Side-chain replacements in an antibody Fv against a DUF2019 protein

The starting design was an antibody Fv set against a largely helical patch of a DUF2019 domain-containing protein from Hyphomicrobiales. Structures and effects on binding alike came from computational prediction, not measurement.

Target: MILSKMPLDKLVDRFEKSCLEQYDASMNFNNSRYNRAFDAMMAVANELRSRPGDQRRSLVSLYDHPNEQVRLKAAIHTLALFSDDAREVLQKLVDDRIFPQSADASGMLRGLDEGTYVPE

Starting design: VH: EVQLVESGGDLVKPGGSLKLSCAASGFPFEFFTMSWVRQTPDKRLEWVATIYPDDDDTYYPDSVKGRFTISRDNAKNTLYLQMSSLKSEDSAMYYCARRGKEGYLTLGYWGQGTLVTVSA VL: DIVMTQSPSSLTVTAGEKVTMSCTSSQSLLDEDDGTNYLTWYQQKPGQPPKVLIYWAKRRYSGVPDRFTGSGSGTDFTLTISSVQAEDLAVYYCQNTFGYPPTFGGGTKLELK

The two are predicted to dock like this:
Amino acid sequence: MILSKMPLDKLVDRFEKSCLEQYDASMNFNNSRYNRAFDAMMAVANELRSRPGDQRRSLVSLYDHPNEQVRLKAAIHTLALFSDDAREVLQKLVDDRIFPQSADASGMLRGLDEGTYVPE
Amino acid sequence: EVQLVESGGDLVKPGGSLKLSCAASGFPFEFFTMSWVRQTPDKRLEWVATIYPDDDDTYYPDSVKGRFTISRDNAKNTLYLQMSSLKSEDSAMYYCARRGKEGYLTLGYWGQGTLVTVSA
Amino acid sequence: DIVMTQSPSSLTVTAGEKVTMSCTSSQSLLDEDDGTNYLTWYQQKPGQPPKVLIYWAKRRYSGVPDRFTGSGSGTDFTLTISSVQAEDLAVYYCQNTFGYPPTFGGGTKLELK
């Protein structure tokens, strides 16, 4: 099915699955799988962004996901929409020391504070 | 913690109307797809309606289409089901449900239900 | 609409024994784009709403004991309980999660002897 024709909740499902694939790929040191999963995740995020009202907002439903990679990516892709809420998710990953996601979250928070990353 | 509390179930005559409510708490309600599912006296489960966040997208099975209307009030964190032209086969326990932490169309959070009895 | 058919309608077993139950769909639940079978299993104990056990045909939901195993693909799916315990007495439902309408099977009731 073409992404532009998928219902919103199916797009959220695909985002989740792409994050889980990234997680599995990183646990098995498989860079090729990781990069394909990243590209799949970005394609979904871009489709959500392009929909009226910026439907990346639906990724807030993933903030309580049991997998730390899913929480990390959901927060990152909602920073432009819900800066405070997304930062709180990132900060919890840092505080809980959930490596490697805590390192990614820490770097993201620093980039936001220093202005070297401006969410779009 | 996610809580869903249904109310408004009653005994009604065929052809009557009834409005069910579901009070939601413990999650950011406005960002979640919400559904009604009913369980008939013979214990069969039937999906009844779904409403997406922040738009008018609603879905119904043929058995209730044109008679039931799902709606939401995001300011009050409340989901509604307006039922009209009620039939004896609409007698059921009506559950309010939200997607779970994981899985497309999987209903991970259910209320305790509200009983609707349609009887002459 | 995708018709979900469960068998048997009821089972009576001895505690500690292995149980299998079947769910079949009138159409494939396999999304060939992502390789996922969109089927969910629920457990419903008396007086309670259903609770998720298995999603995507074989992945256990958070907190579900590993004695519960989902298997199958396409149109034929199985839920297995490797060693039944008293708390497993319930009705088990499968649900098509491939798309709308997300239809349910008729249920399998599990009882102890």

Binder residues carry HC (heavy chain) or LC (light chain), numbered sequentially along each chain, and unprefixed residues are the target's. LC CDR1 faced Lys10, Asp13, Arg14 and Lys17 on a charged helix. HC CDR3 reached from that helix to the loop spanning Asp64 to Pro66, while HC Phe31 lay against Arg57, Val60 and Phe82.

Round 1 combined HC K101R, HC Y104T and LC Y38V. In CDR3, HC Lys101 had touched Pro66, and HC Tyr104 had covered Asp9, Lys10 and Asp13. LC Tyr38 in CDR1 had hydrogen-bonded to Lys10 and Asp13. The variant scored far below the start and was dropped. No reliable pose emerged, and no replacement could be blamed individually.

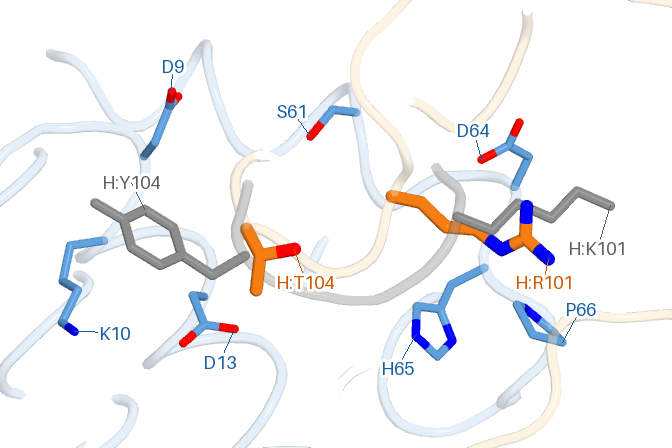
HC K101R and Y104T near Asp9, Asp13 and Pro66, with old side chains gray, new ones orange and target residues blue. Only one of the repeated predictions is pictured each time, with dashes for its possible hydrogen bonds; the description keeps to bonds found in a majority of the models.

Round 2 tried LC D34K, at a CDR1 aspartate lying against Lys17 and near the like-charged Asp13. Predicted binding was far weaker. The complex could not be modelled convincingly, but repulsion from Lys17 and Arg14 may have outweighed any attraction to Asp13.

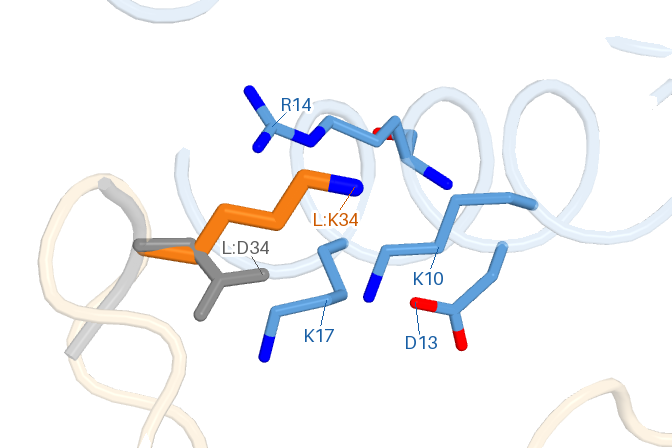
LC D34K, laid onto the earlier pose, near Asp13, Arg14 and Lys17.

Round 3 made HC E102R, where the CDR3 glutamate had rested on His65 and Pro66. It ranked far lower, with an uncertain pose. A long cation may fit poorly here, close to HC Lys101.

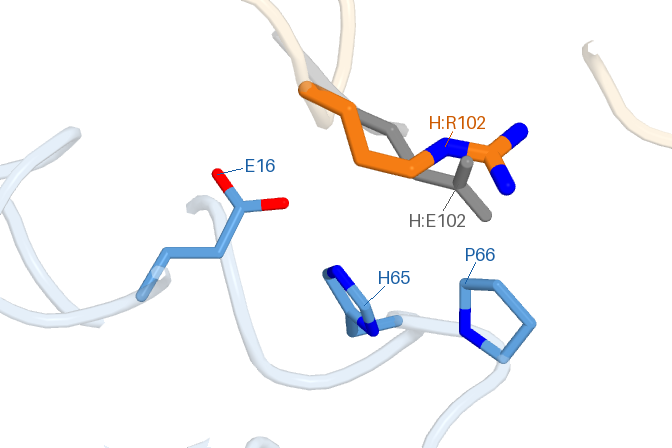
HC E102R near Glu16, His65 and Pro66.

Round 4 joined LC D31N, D33E and Y38D in CDR1. The old residues had, respectively, formed salt bridges with Lys10 and Arg14, hydrogen-bonded to the Met1 backbone, and bonded to Lys10 and Asp13. The set badly underperformed in silico and gave no dependable pose. Losing the charge of LC Asp31 was one possible cause, not isolated here.

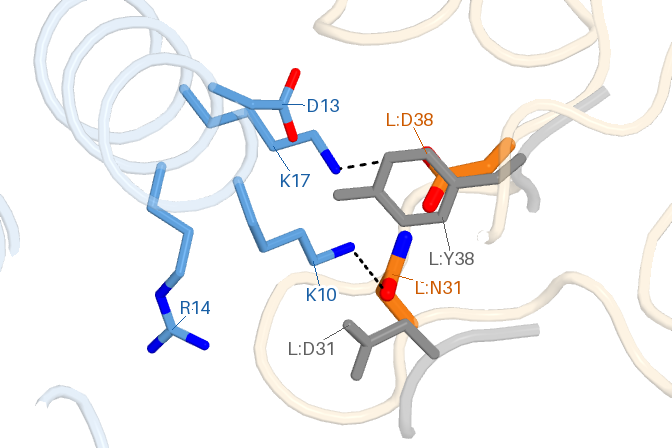
LC Y38D and D31N near Lys10, Asp13, Arg14 and Lys17.

Round 5 was HC Y104F, removing the hydroxyl from the ring over Asp9, Lys10 and Asp13. This was predicted to be strongly deleterious. Without a trustworthy pose the contacts offered no explanation, though a wholly nonpolar ring may suit such charged surroundings poorly.

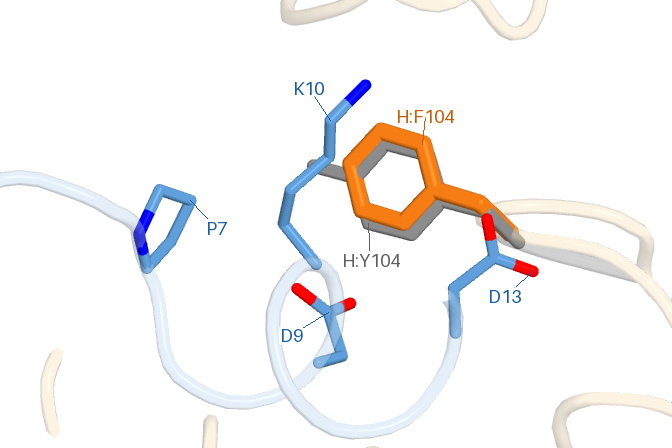
HC Y104F near Asp9, Lys10 and Asp13.

Round 6 introduced HC F32T in CDR1, where phenylalanine had leaned on Ser61. It scored below the start. Threonine made no consistent target contact, and the contacts of HC Lys101 with Pro66 and LC Tyr100 with Asp9 disappeared, although others formed. The ring's bulk probably helped seat the loops.

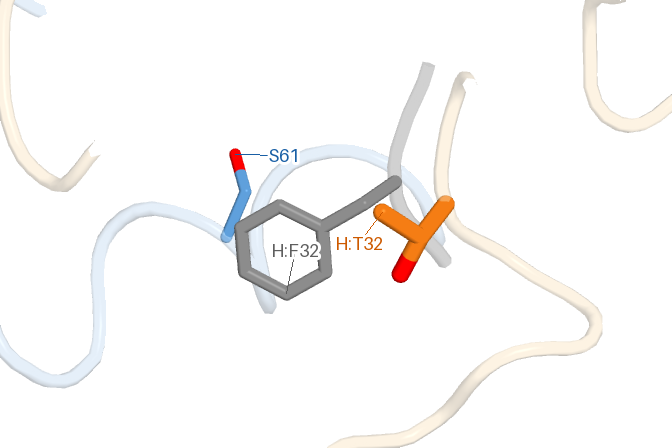
HC F32T near Ser61.

Round 7 tested LC Y38H, again replacing the hydrogen-bond partner of Lys10 and Asp13. Predicted binding was weaker. Histidine only grazed Asp13, apparently lacking both tyrosine's reach and a negative charge to attract the nearby lysines.

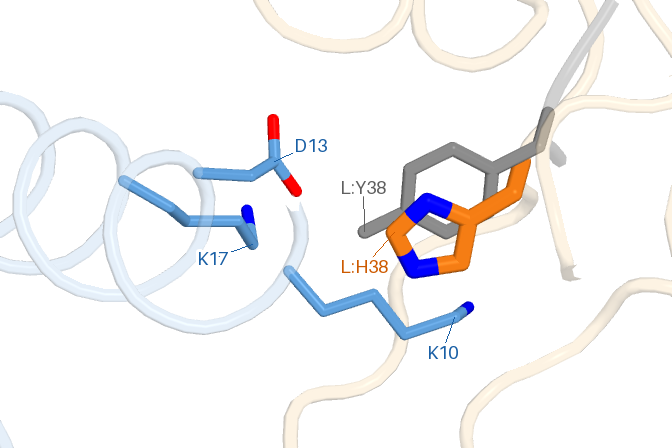
LC Y38H near Lys10, Asp13 and Lys17.

Round 8 shortened the acid on His65 and Pro66 with HC E102D. The replacement was predicted to be neutral, so the start remained the running best. Aspartate kept His65, lost Pro66 and sat near the like-charged Glu16. Set beside arginine's result, this suggested that charge mattered more than exact length.

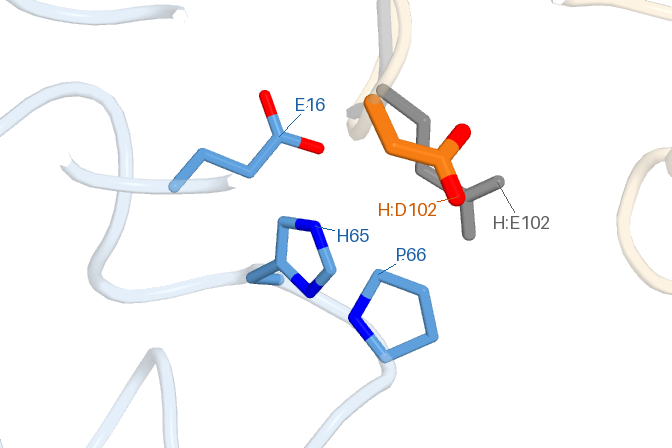
HC E102D near Glu16, His65 and Pro66.

Round 9 applied HC K101T to the lysine touching Pro66. It outperformed the start in silico and became the running best. Threonine nestled against Asp64 and made a backbone hydrogen bond with His65, while LC Trp56 gained a bond to Asp13. A compact side chain may have let CDR3 settle closer to the target loop.

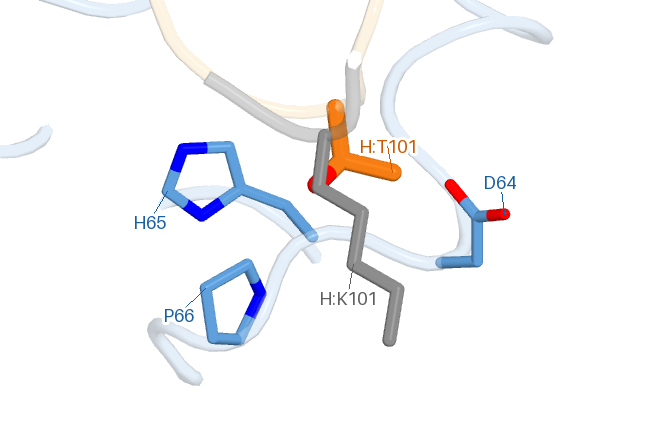
HC K101T near Asp64, His65 and Pro66.

Round 10 added LC P102R, at a CDR3 proline with no lasting target contact. The variant scored far above the running best and took its place. Arginine formed a salt bridge with Asp9, HC Tyr52 regained a hydrogen bond to that residue, and HC Tyr104 reached Val12. Giving Asp9 another polar partner was the likely benefit.

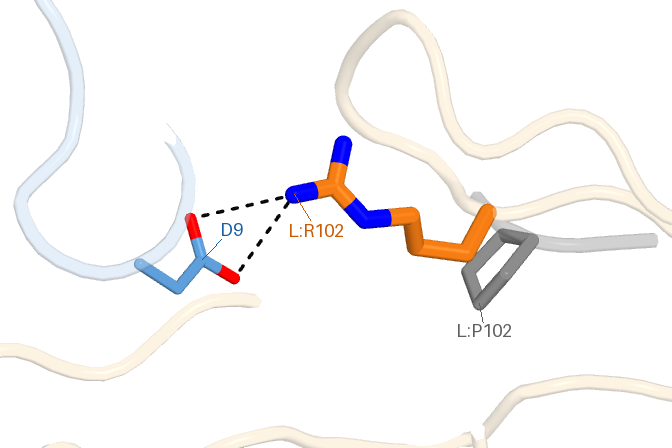
LC P102R near Asp9.

Round 11 grouped HC D54Y, HC R98Q and LC D31E. HC Asp54 in CDR2 had engaged Gln55 and Arg57, HC Arg98 in CDR3 had paired with Asp64, and LC Asp31 with Lys10 and Arg14. The ranking hardly moved, and the set was not kept. The tyrosine lay against Gln55 and Arg57, the glutamine lost target contact, and the glutamate held Lys10 while LC Asp33 picked up Arg14. Gains and losses may have cancelled.

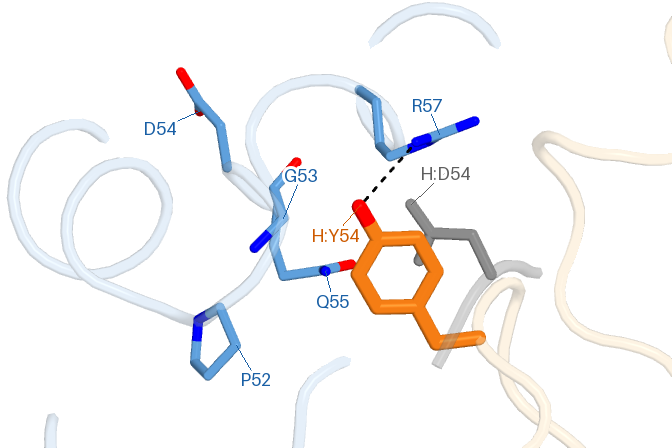
HC D54Y near Gln55 and Arg57.

Round 12 made HC Y52E in CDR2, where tyrosine had touched Leu8 and hydrogen-bonded to Asp9. It scored level with the running best and was set aside. Glutamate still touched both and bonded to the Asp9 backbone, perhaps offsetting the repulsion between the acids.

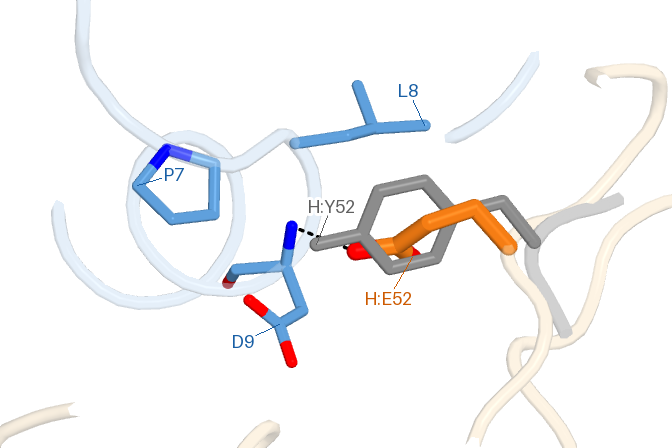
HC Y52E near Pro7, Leu8 and Asp9.

Round 13 tried LC Y38D alone, at a tyrosine now resting on Lys10 and bonded to Asp13. Predicted binding was essentially unchanged, and the running best stood. Aspartate formed salt bridges with Lys10 and Lys17, probably balanced by its closeness to Asp13 and by LC Asp31 losing Lys10.

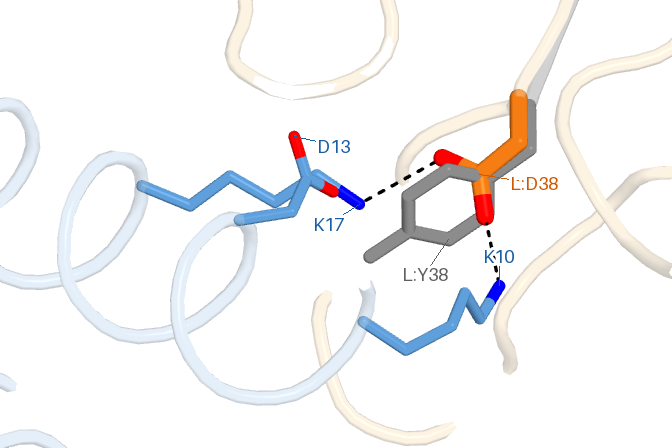
LC Y38D near Lys10, Asp13 and Lys17.

Round 14 combined LC D31H, Y38F and R59Y. LC Asp31 had paired with Lys10 and Arg14, LC Tyr38 had bonded to Asp13, and LC Arg59 in CDR2 had touched Leu20. The variant ranked far lower and was discarded. Histidine touched Met1 and hydrogen-bonded to Arg14, phenylalanine merely lay on Lys10, and the new tyrosine skimmed Lys17. Weaker polar pairing with the helix was a plausible cause, but the effects could not be separated.

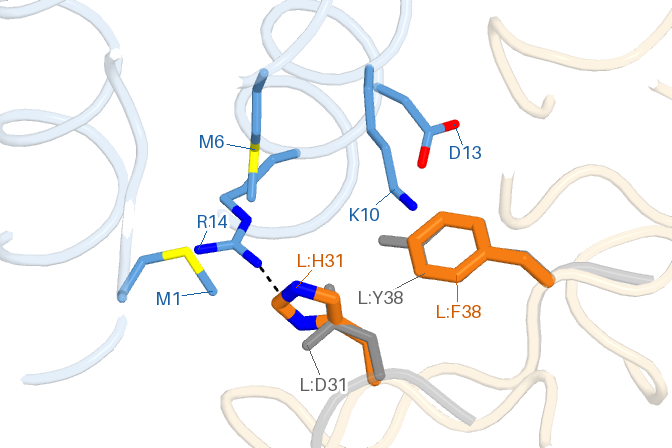
LC D31H and Y38F near Met1, Lys10, Asp13 and Arg14.

Round 15 brought together HC Y104H, HC L107F and LC D34T. HC Tyr104 had covered Asp9, Val12 and Asp13, with a backbone bond to Glu16. HC Leu107 in CDR3 had no regular target contact, and LC Asp34 had paired with Arg14. The set was predicted to be neutral and was not carried forward. Histidine preserved the tyrosine's contacts, phenylalanine stayed off the target, and threonine brushed Arg14 and Lys17. LC Asp33 took over the Arg14 salt bridge, possibly compensating.

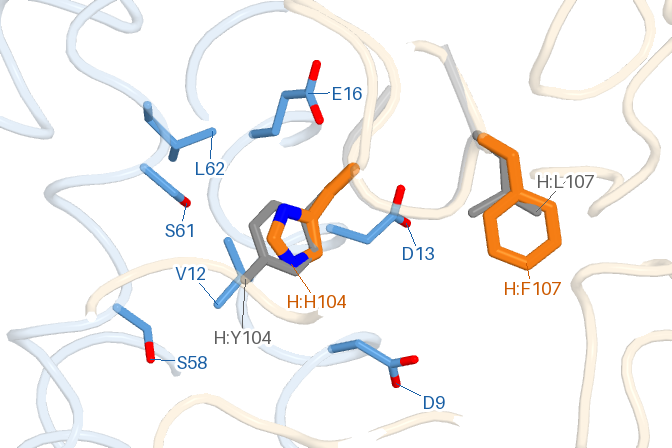
HC Y104H and L107F near Asp9, Val12, Asp13 and Glu16.

Round 16 tested LC R102Y, replacing the salt-bridge partner of Asp9. It ranked alongside the running best, which stayed. Tyrosine hydrogen-bonded to Asp9, suggesting that a donor with enough reach could serve without a positive charge.

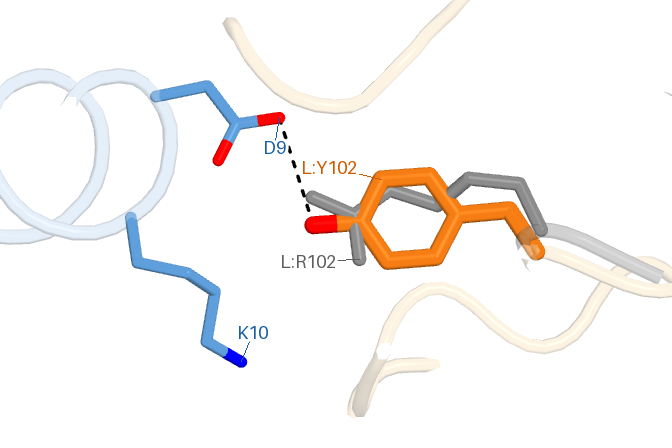
LC R102Y near Asp9 and Lys10.

Round 17 combined HC Y104H, LC Y38E and LC R102Y. The old residues had, respectively, covered Asp9, Val12 and Asp13, engaged Lys10 and Asp13, and paired with Asp9. Predicted binding was stronger, making this the running best. Histidine retained Asp9, Val12 and the Glu16 backbone bond. Glutamate paired with Lys17 despite the nearby Asp13, and tyrosine lay against Asp9 and bonded to it. HC Arg99 also gained a salt bridge with Asp9, and LC Asp31 swapped Lys10 for Lys17. The charges may have been better matched overall, but LC Y38E was never tested alone, so the credit belonged to the combination.

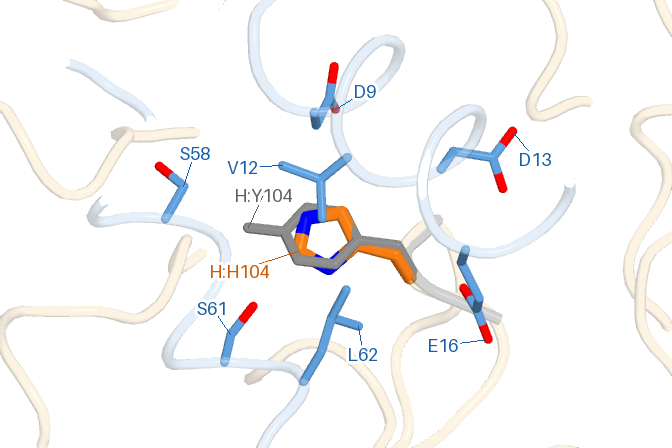
HC Y104H near Asp9, Val12, Asp13 and Glu16.

That variant was the overall best, ranking far above the start with a confidently predicted interface. It carried HC K101T, HC Y104H, LC Y38E and LC P102Y.

Final design: VH: EVQLVESGGDLVKPGGSLKLSCAASGFPFEFFTMSWVRQTPDKRLEWVATIYPDDDDTYYPDSVKGRFTISRDNAKNTLYLQMSSLKSEDSAMYYCARRGTEGHLTLGYWGQGTLVTVSA VL: DIVMTQSPSSLTVTAGEKVTMSCTSSQSLLDEDDGTNELTWYQQKPGQPPKVLIYWAKRRYSGVPDRFTGSGSGTDFTLTISSVQAEDLAVYYCQNTFGYPYTFGGGTKLELK

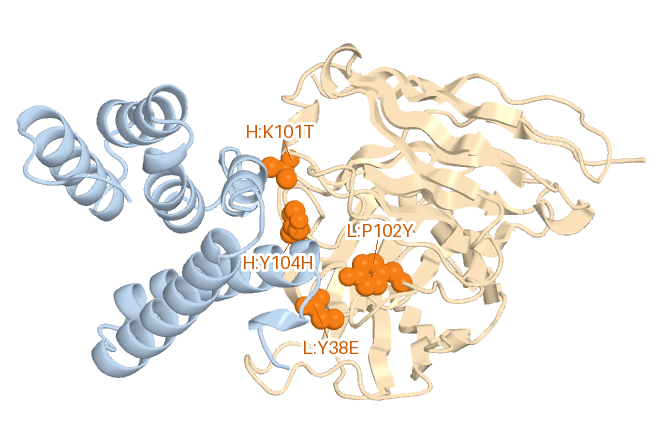
The final complex, with the target pale blue, the binder pale orange and side chains differing from the start as orange spheres.

Overall, the predictions favored surrounding Asp9 with polar partners: arginine or tyrosine at LC 102, supported in the final design by HC Tyr52, HC Arg99 and LC Tyr100. They favored an acidic LC CDR1 facing Arg14 and Lys17, with an acid at LC 31 and tyrosine or an acid at LC 38. In HC CDR3 they favored a compact threonine at 101, an acid at 102 and a polar ring at 104. HC Phe31, HC Phe32 and LC Trp56 supplied aromatic packing, though only HC Phe32 was tested. The replacements to avoid, on these predictions, were lysine at LC 34, arginine at HC 102, phenylalanine at HC 104, threonine at HC 32 and histidine at LC 38.